The target is an ATP-binding protein from Mycobacteriaceae.

Target sequence: MHGQWSGEPLTAFGRRSRYDRTLTADAASATHTRIDFAAWLQRHFWLREQQLSDMVLAVNEALANAVEFAYLDTAGAGTVALAATYTDDTDTLAVTITDGGRWAARSATPRPGHRGRGLILMRALADDTQIDTSASGTRVLLRWTHLVTHGS

Starting minibinder sequence: SIREAVRAFYREEIADRGRELRALAEEAEQRGDPDDPAVIAAFDRTLDEIRDEIFDLIDEAEELERRAR

The two are predicted to dock like this:
């Protein structure tokens, strides 16, 4: 099959355009992950400096929320999952930051005169921002479109 | 929108700090020691500076929207 392309788009999408890390919910692990993520972005995408800083800063804000709020009273350190998936059909990078703790929705709730600064920052920097909070944890979705990939 | 306003009020300081962030990420990868406290501190400081500048832009955009009303 010339259309026996059954593995290559999924392999490229799943391996070369995908980033997955699980980290301990502490400040040092979060910073290490942000640096590693920034390097991964530069390996896979042609980014202007502002695009790079926008993505890293938005992800940093979501990681910081998870580190600070998800596991405040937990007997041990919790974990945070960072996953980034590029969709070739739409030139879109979708990044999710997921924790398993009881993350309060305070940063997602705007206040008059004092906005939830983490949420407004993420929405200023990402093309799309979604936050879903449940009894099983919090998931932040950040999306950027019109990305240009390059070989690794 | 606030996002559009941030893009319209781009500042050279944000560009300089973005270049620094890129350089720090490259340095960390090349060194193979992502736990170097100096690299961590520099990366965090640079992010904080960009964050503060973006909030300044957001505040300016909100002020402009208020005056346009």

All structures here are computed, and the effect of each mutation is inferred from a model's assessment of the interface, not from measurement.

The first design carries Glu29Ala, in the binder's second helix, where the glutamate rests against the target's Ala39 and forms a salt bridge with Arg43. The mutation is predicted to be helpful, and this design becomes the parent. Alanine keeps the Ala39 contact without the bridge, while the binder's Glu26 gains a hydrogen bond to the target's Gln42 and Ala28 meets the target's Ile35. A small side chain may let the helix settle closer.

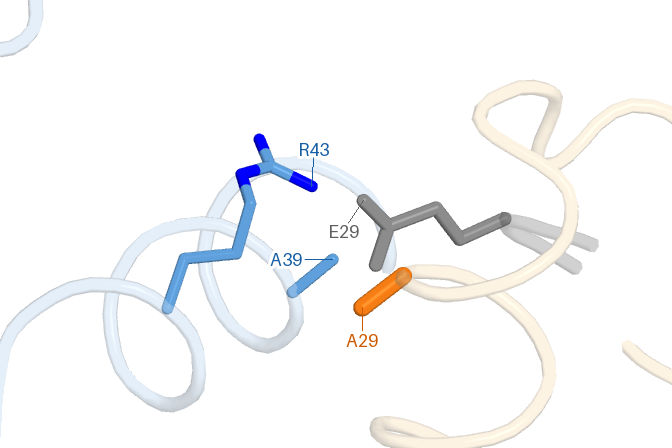
Glu29Ala beside the target's Ala39 and Arg43, with the old side chain gray, the new one orange and target residues blue. Dashes in these pictures mark polar contacts in a single prediction; the description keeps to bonds found in a majority of the models.

Ala29Val enlarges the alanine that now sits against the target's Ala39. The design is expected to be a weaker binder. Valine still touches Ala39, but the binder's Glu26 loses its hydrogen bond to Gln42, and Arg22 its salt bridge to the target's Glu49. The branched side chain may nudge the helix out of place.

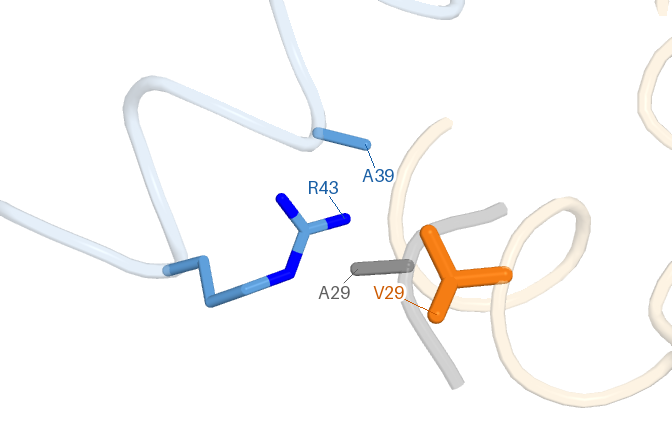
Ala29Val with the target's Ala39 and Arg43.

Earlier in the same helix, Arg19Phe replaces an arginine that lies against the target's Glu49 and pairs with its charge. The change is predicted to be harmful. Phenylalanine reaches Glu49 too, but a neutral ring cannot form a salt bridge, which probably explains the loss.

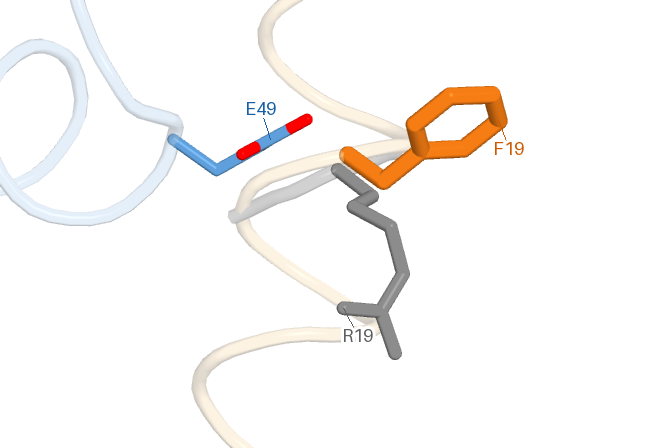
Arg19Phe with the target's Glu49.

In the third helix, Leu47Phe alters a leucine nestled among the target's Val56, Leu57 and Asn60. This design is expected to be a much weaker binder, and the model finds no reliable placement for it. Both residues are hydrophobic, so the likely difficulty is fitting a larger, rigid ring into the space leucine occupies.

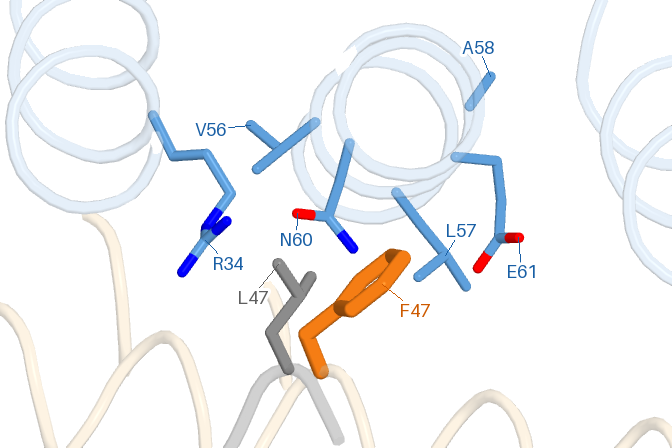
Leu47Phe laid onto the parent's pose, with the target's Arg34, Val56, Leu57, Ala58, Asn60 and Glu61.

Glu26Asp shortens the second-helix side chain that touches and hydrogen-bonds to the target's Gln42. The result is expected to be a stronger binder and takes over as the parent. Aspartate keeps both interactions, and the binder's Ala29 now contacts the target's Arg43, hydrogen-bonding to it through the backbone. Making the same bond with a shorter reach may draw the helix toward the target.

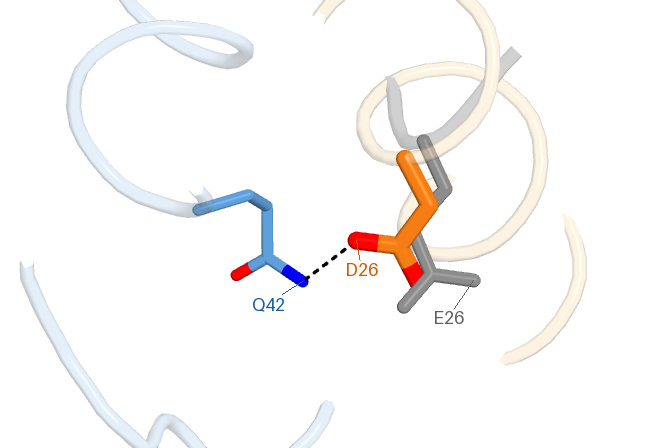
Glu26Asp with the target's Gln42.

Arg7Gln removes a first-helix charge that pairs with the target's Asp127. It is predicted to be harmless, though no gain, so the parent stays. Glutamine only grazes the target's Gln50, but the binder's Arg3 picks up hydrogen bonds to the backbone of the target's Ala124 and Leu125, perhaps offsetting the lost bridge.

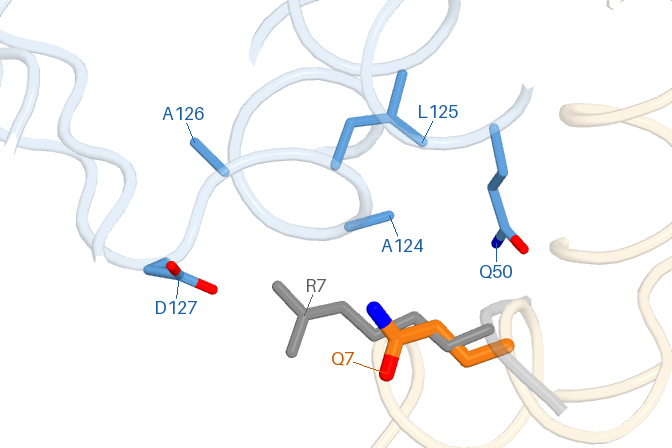
Arg7Gln with the target's Gln50, Ala124, Leu125, Ala126 and Asp127.

Ala29Val returns in the Asp26 parent, where the alanine touches the target's Ala39 and Arg43 and its backbone bonds to Arg43. Once again the mutation is predicted to be harmful. Valine touches both residues, but the hydrogen bond disappears, and the binder's Pro34 parts from the target's Ile35 and Asp36. As before, extra bulk seems to interfere with a close approach.

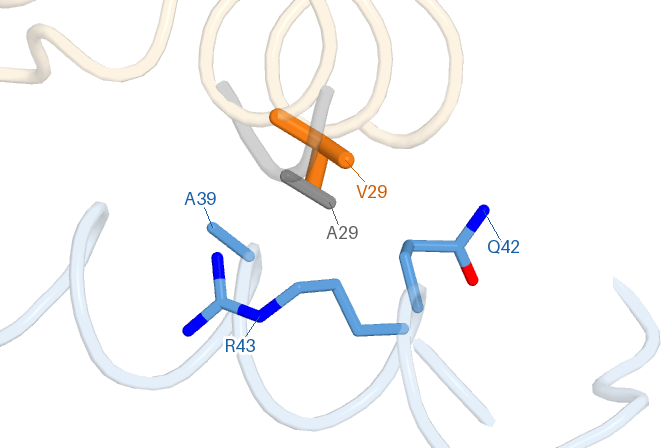
Ala29Val with the target's Ala39, Gln42 and Arg43.

Phe55His changes a third-helix ring that lies against the target's Arg117 and Leu121. A much weaker binder is expected. Histidine retains Arg117 and hydrogen-bonds to the target's Glu61, but it leaves Leu121, and contacts shift along the other two helices. The new polar bond is apparently a poor exchange for hydrophobic cover over Leu121.

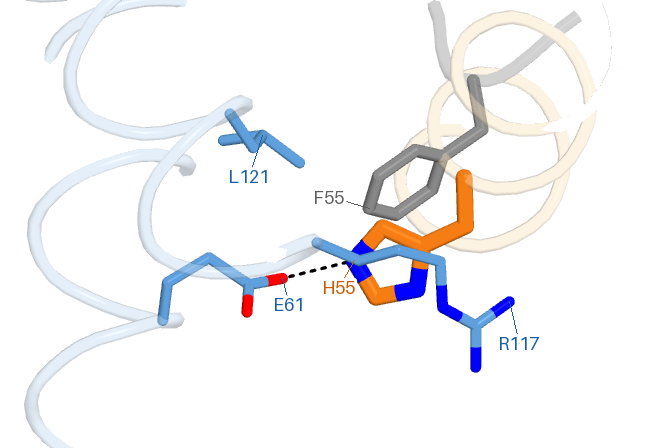
Phe55His with the target's Glu61, Arg117 and Leu121.

Arg11Ser falls in the loop after the first helix, where the arginine makes no lasting contact with the target. The design is expected to be neither a stronger nor a weaker binder, and the parent is kept. Serine also stays clear of the target, consistent with a position that contributes little to recognition.

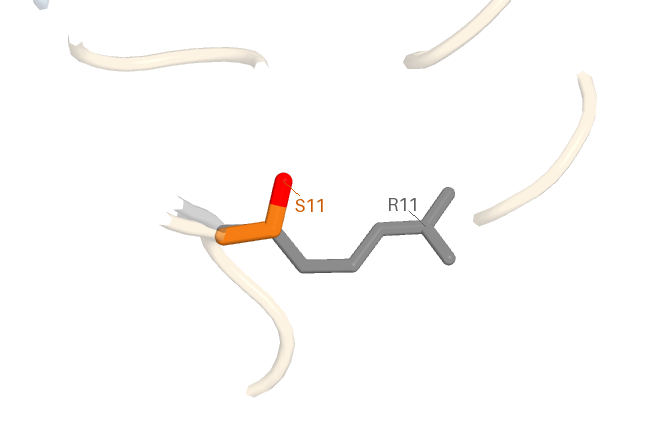
Arg11Ser, with no target residue near enough to be drawn.

Next door, Tyr10Met replaces a ring that leans on the target's Gln50. This mutation is predicted to be harmful. Methionine touches the same residue, so the contacts do not explain the result, although a flexible chain may offer less support than a flat ring.

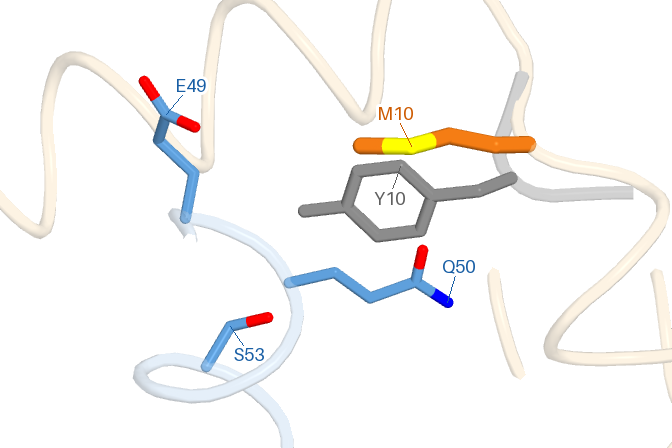
Tyr10Met with the target's Glu49, Gln50 and Ser53.

Arg22Lys exchanges one positive residue for another in the second helix. The arginine lies against the target's Glu49 and Leu52, forms a salt bridge with Glu49 and hydrogen-bonds to the backbone of the target's Leu47. The swap is predicted to be harmless, leaving the parent in place. Lysine drops both polar interactions but keeps the packing and adds Gln42, while the binder's Tyr10 gains a hydrogen bond to the target's Ser53. These gains may balance the losses.

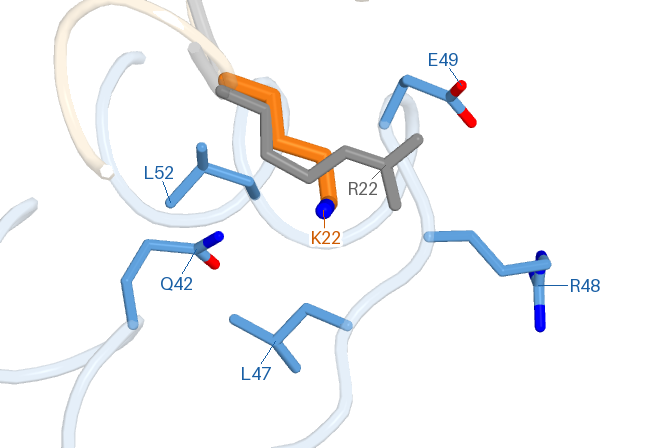
Arg22Lys with the target's Gln42, Leu47, Arg48, Glu49 and Leu52.

In the loop before the third helix, Pro34Val replaces a proline resting on the target's His32, Ile35 and Asp36. Predicted binding is essentially unchanged, as is the parent. Valine covers the same residues, suggesting that a compact nonpolar side chain serves here even without proline's ring.

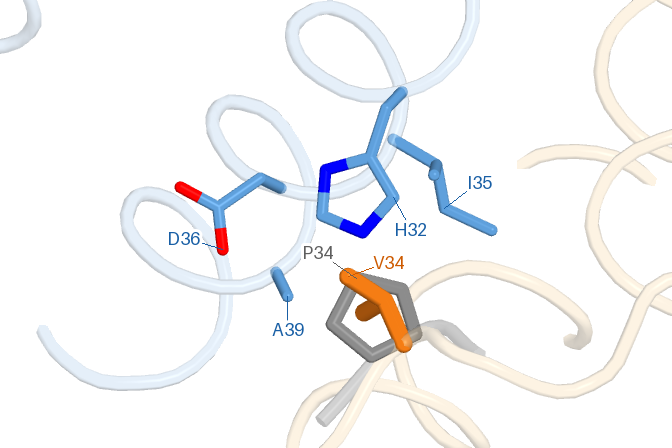
Pro34Val with the target's His32, Ile35, Asp36 and Ala39.

Ala28Glu lengthens and charges a second-helix residue that touches the target's Ile35. The design is expected to be a weaker binder. Glutamate reaches both Ile35 and Ala39, but the binder's Pro34 loses contact with Ile35 and Asp36. A carboxylate probably suits this nonpolar patch poorly and may displace the neighboring loop.

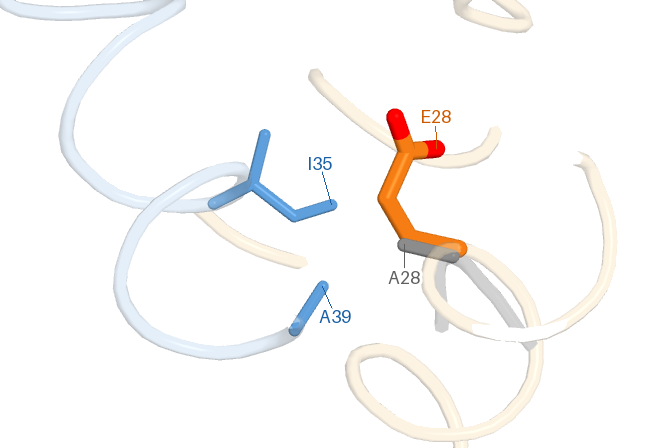
Ala28Glu with the target's Ile35 and Ala39.

Phe55Leu puts an aliphatic side chain in place of the ring on the target's Arg117 and Leu121. It is predicted to be harmless, with no advantage that would displace the parent. Leucine keeps both contacts, and the binder's Arg51 also reaches Leu121. Set beside the histidine result, this suggests that position 55 needs hydrophobicity more than aromaticity.

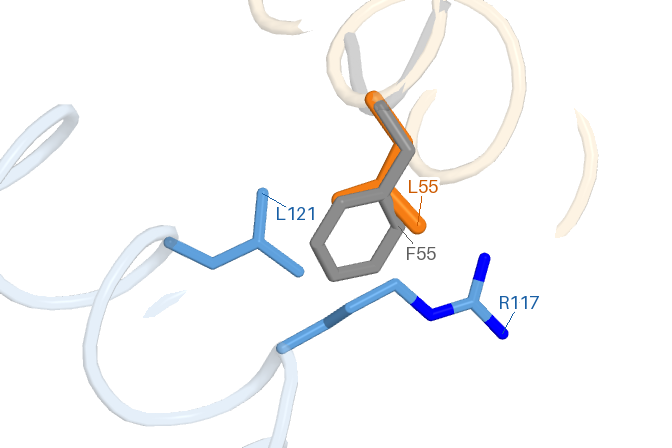
Phe55Leu with the target's Arg117 and Leu121.

Phe43Ile alters a third-helix ring that spans the target's Arg34, Ile35, Ala38 and Val56. The mutation is predicted to be very harmful, and no dependable bound arrangement emerges. Isoleucine is hydrophobic too, but its shorter, branched shape probably cannot fill the space between these residues.

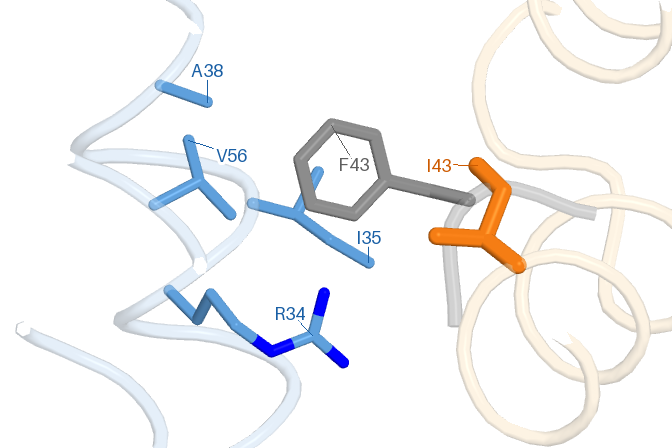
Phe43Ile with the target's Arg34, Ile35, Ala38 and Val56.

Leu47Lys brings a charge to the binder position enclosed by the target's Val56, Leu57 and Asn60. The design is expected to be a far weaker binder. Its position on the target is uncertain, so new contacts cannot be assigned, but burying a charged amine against valine and leucine would likely be costly.

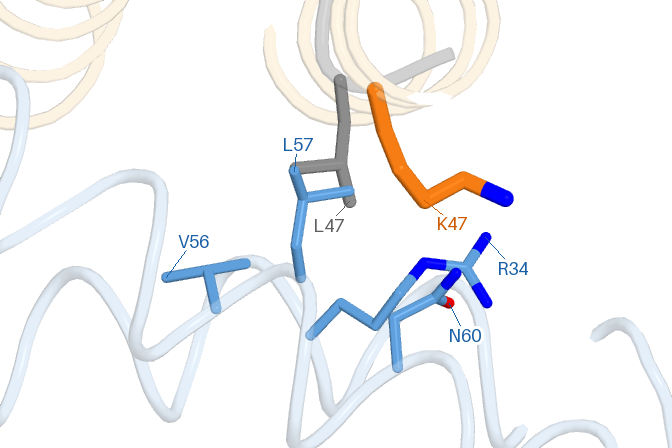
Leu47Lys laid onto the parent's pose, with the target's Arg34, Val56, Leu57 and Asn60.

Near the start of the first helix, Ile2Glu replaces a residue that only brushes the target's Ala124. The prediction is that the mutation is harmful. Glutamate makes similarly faint contact with the target's Ile120, so the interface offers no clear explanation. Isoleucine may instead support the binder's own fold.

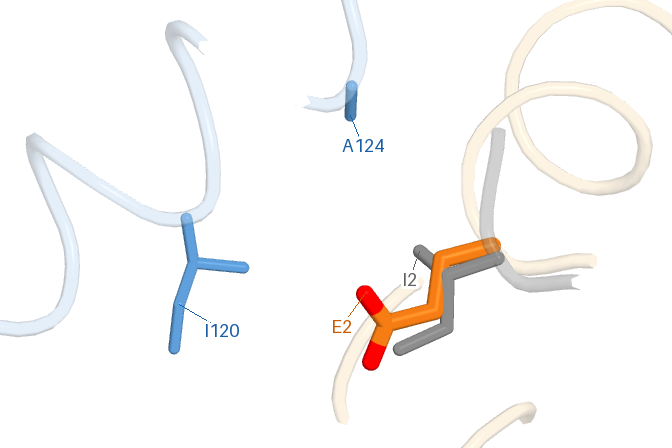
Ile2Glu with the target's Ile120 and Ala124.

Leu47Gly removes the binder side chain that fits against the target's Val56, Leu57 and Asn60. It is predicted to be severely harmful, and the model cannot place the binder with confidence. Glycine would leave a cavity and may loosen the helix. Together with the phenylalanine and lysine results, this points to a site that demands both the right size and a nonpolar surface.

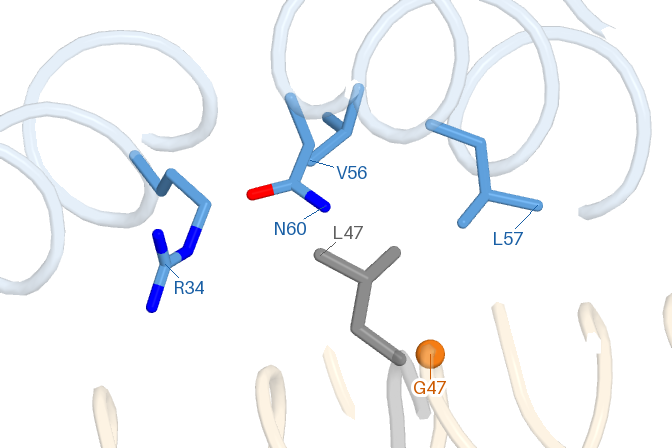
Leu47Gly with the target's Arg34, Val56, Leu57 and Asn60.

The best design overall carries Glu29Ala and Glu26Asp. It has a confidently modelled interface and is expected to be a much stronger binder than the starting design.

Final sequence: SIREAVRAFYREEIADRGRELRALADEAAQRGDPDDPAVIAAFDRTLDEIRDEIFDLIDEAEELERRAR

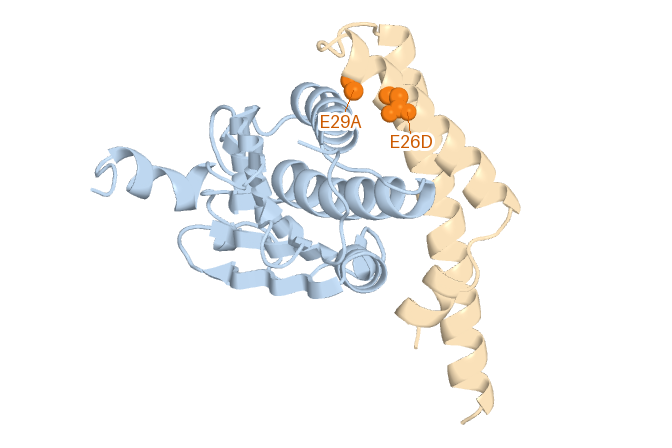
The final complex, with the target pale blue, the binder pale orange and the side chains that differ from the start as orange spheres.

Against this target, the predictions favor a hydrophobic face on the binder's third helix. It needs phenylalanine at 43 against the target's Arg34, Ile35, Ala38 and Val56, leucine at 47 against Val56, Leu57 and Asn60, and phenylalanine or leucine at 55 over Leu121. On the second helix they favor short side chains: aspartate at 26 bonded to the target's Gln42, and alanines at 28 and 29 facing Ile35 and Ala39. Arg19, paired with the target's Glu49, is worth keeping, as are Tyr10 and Ile2 for less certain reasons. Binder positions 7, 11, 22 and 34 tolerate the substitutions tried.

The changes to avoid are a smaller branched residue at 43, a ring, a charge or a gap at 47, a polar residue such as histidine at 55, and added bulk at 28 or 29. A salt bridge or hydrogen bond does not appear to be worth having here if it comes at the expense of close nonpolar packing.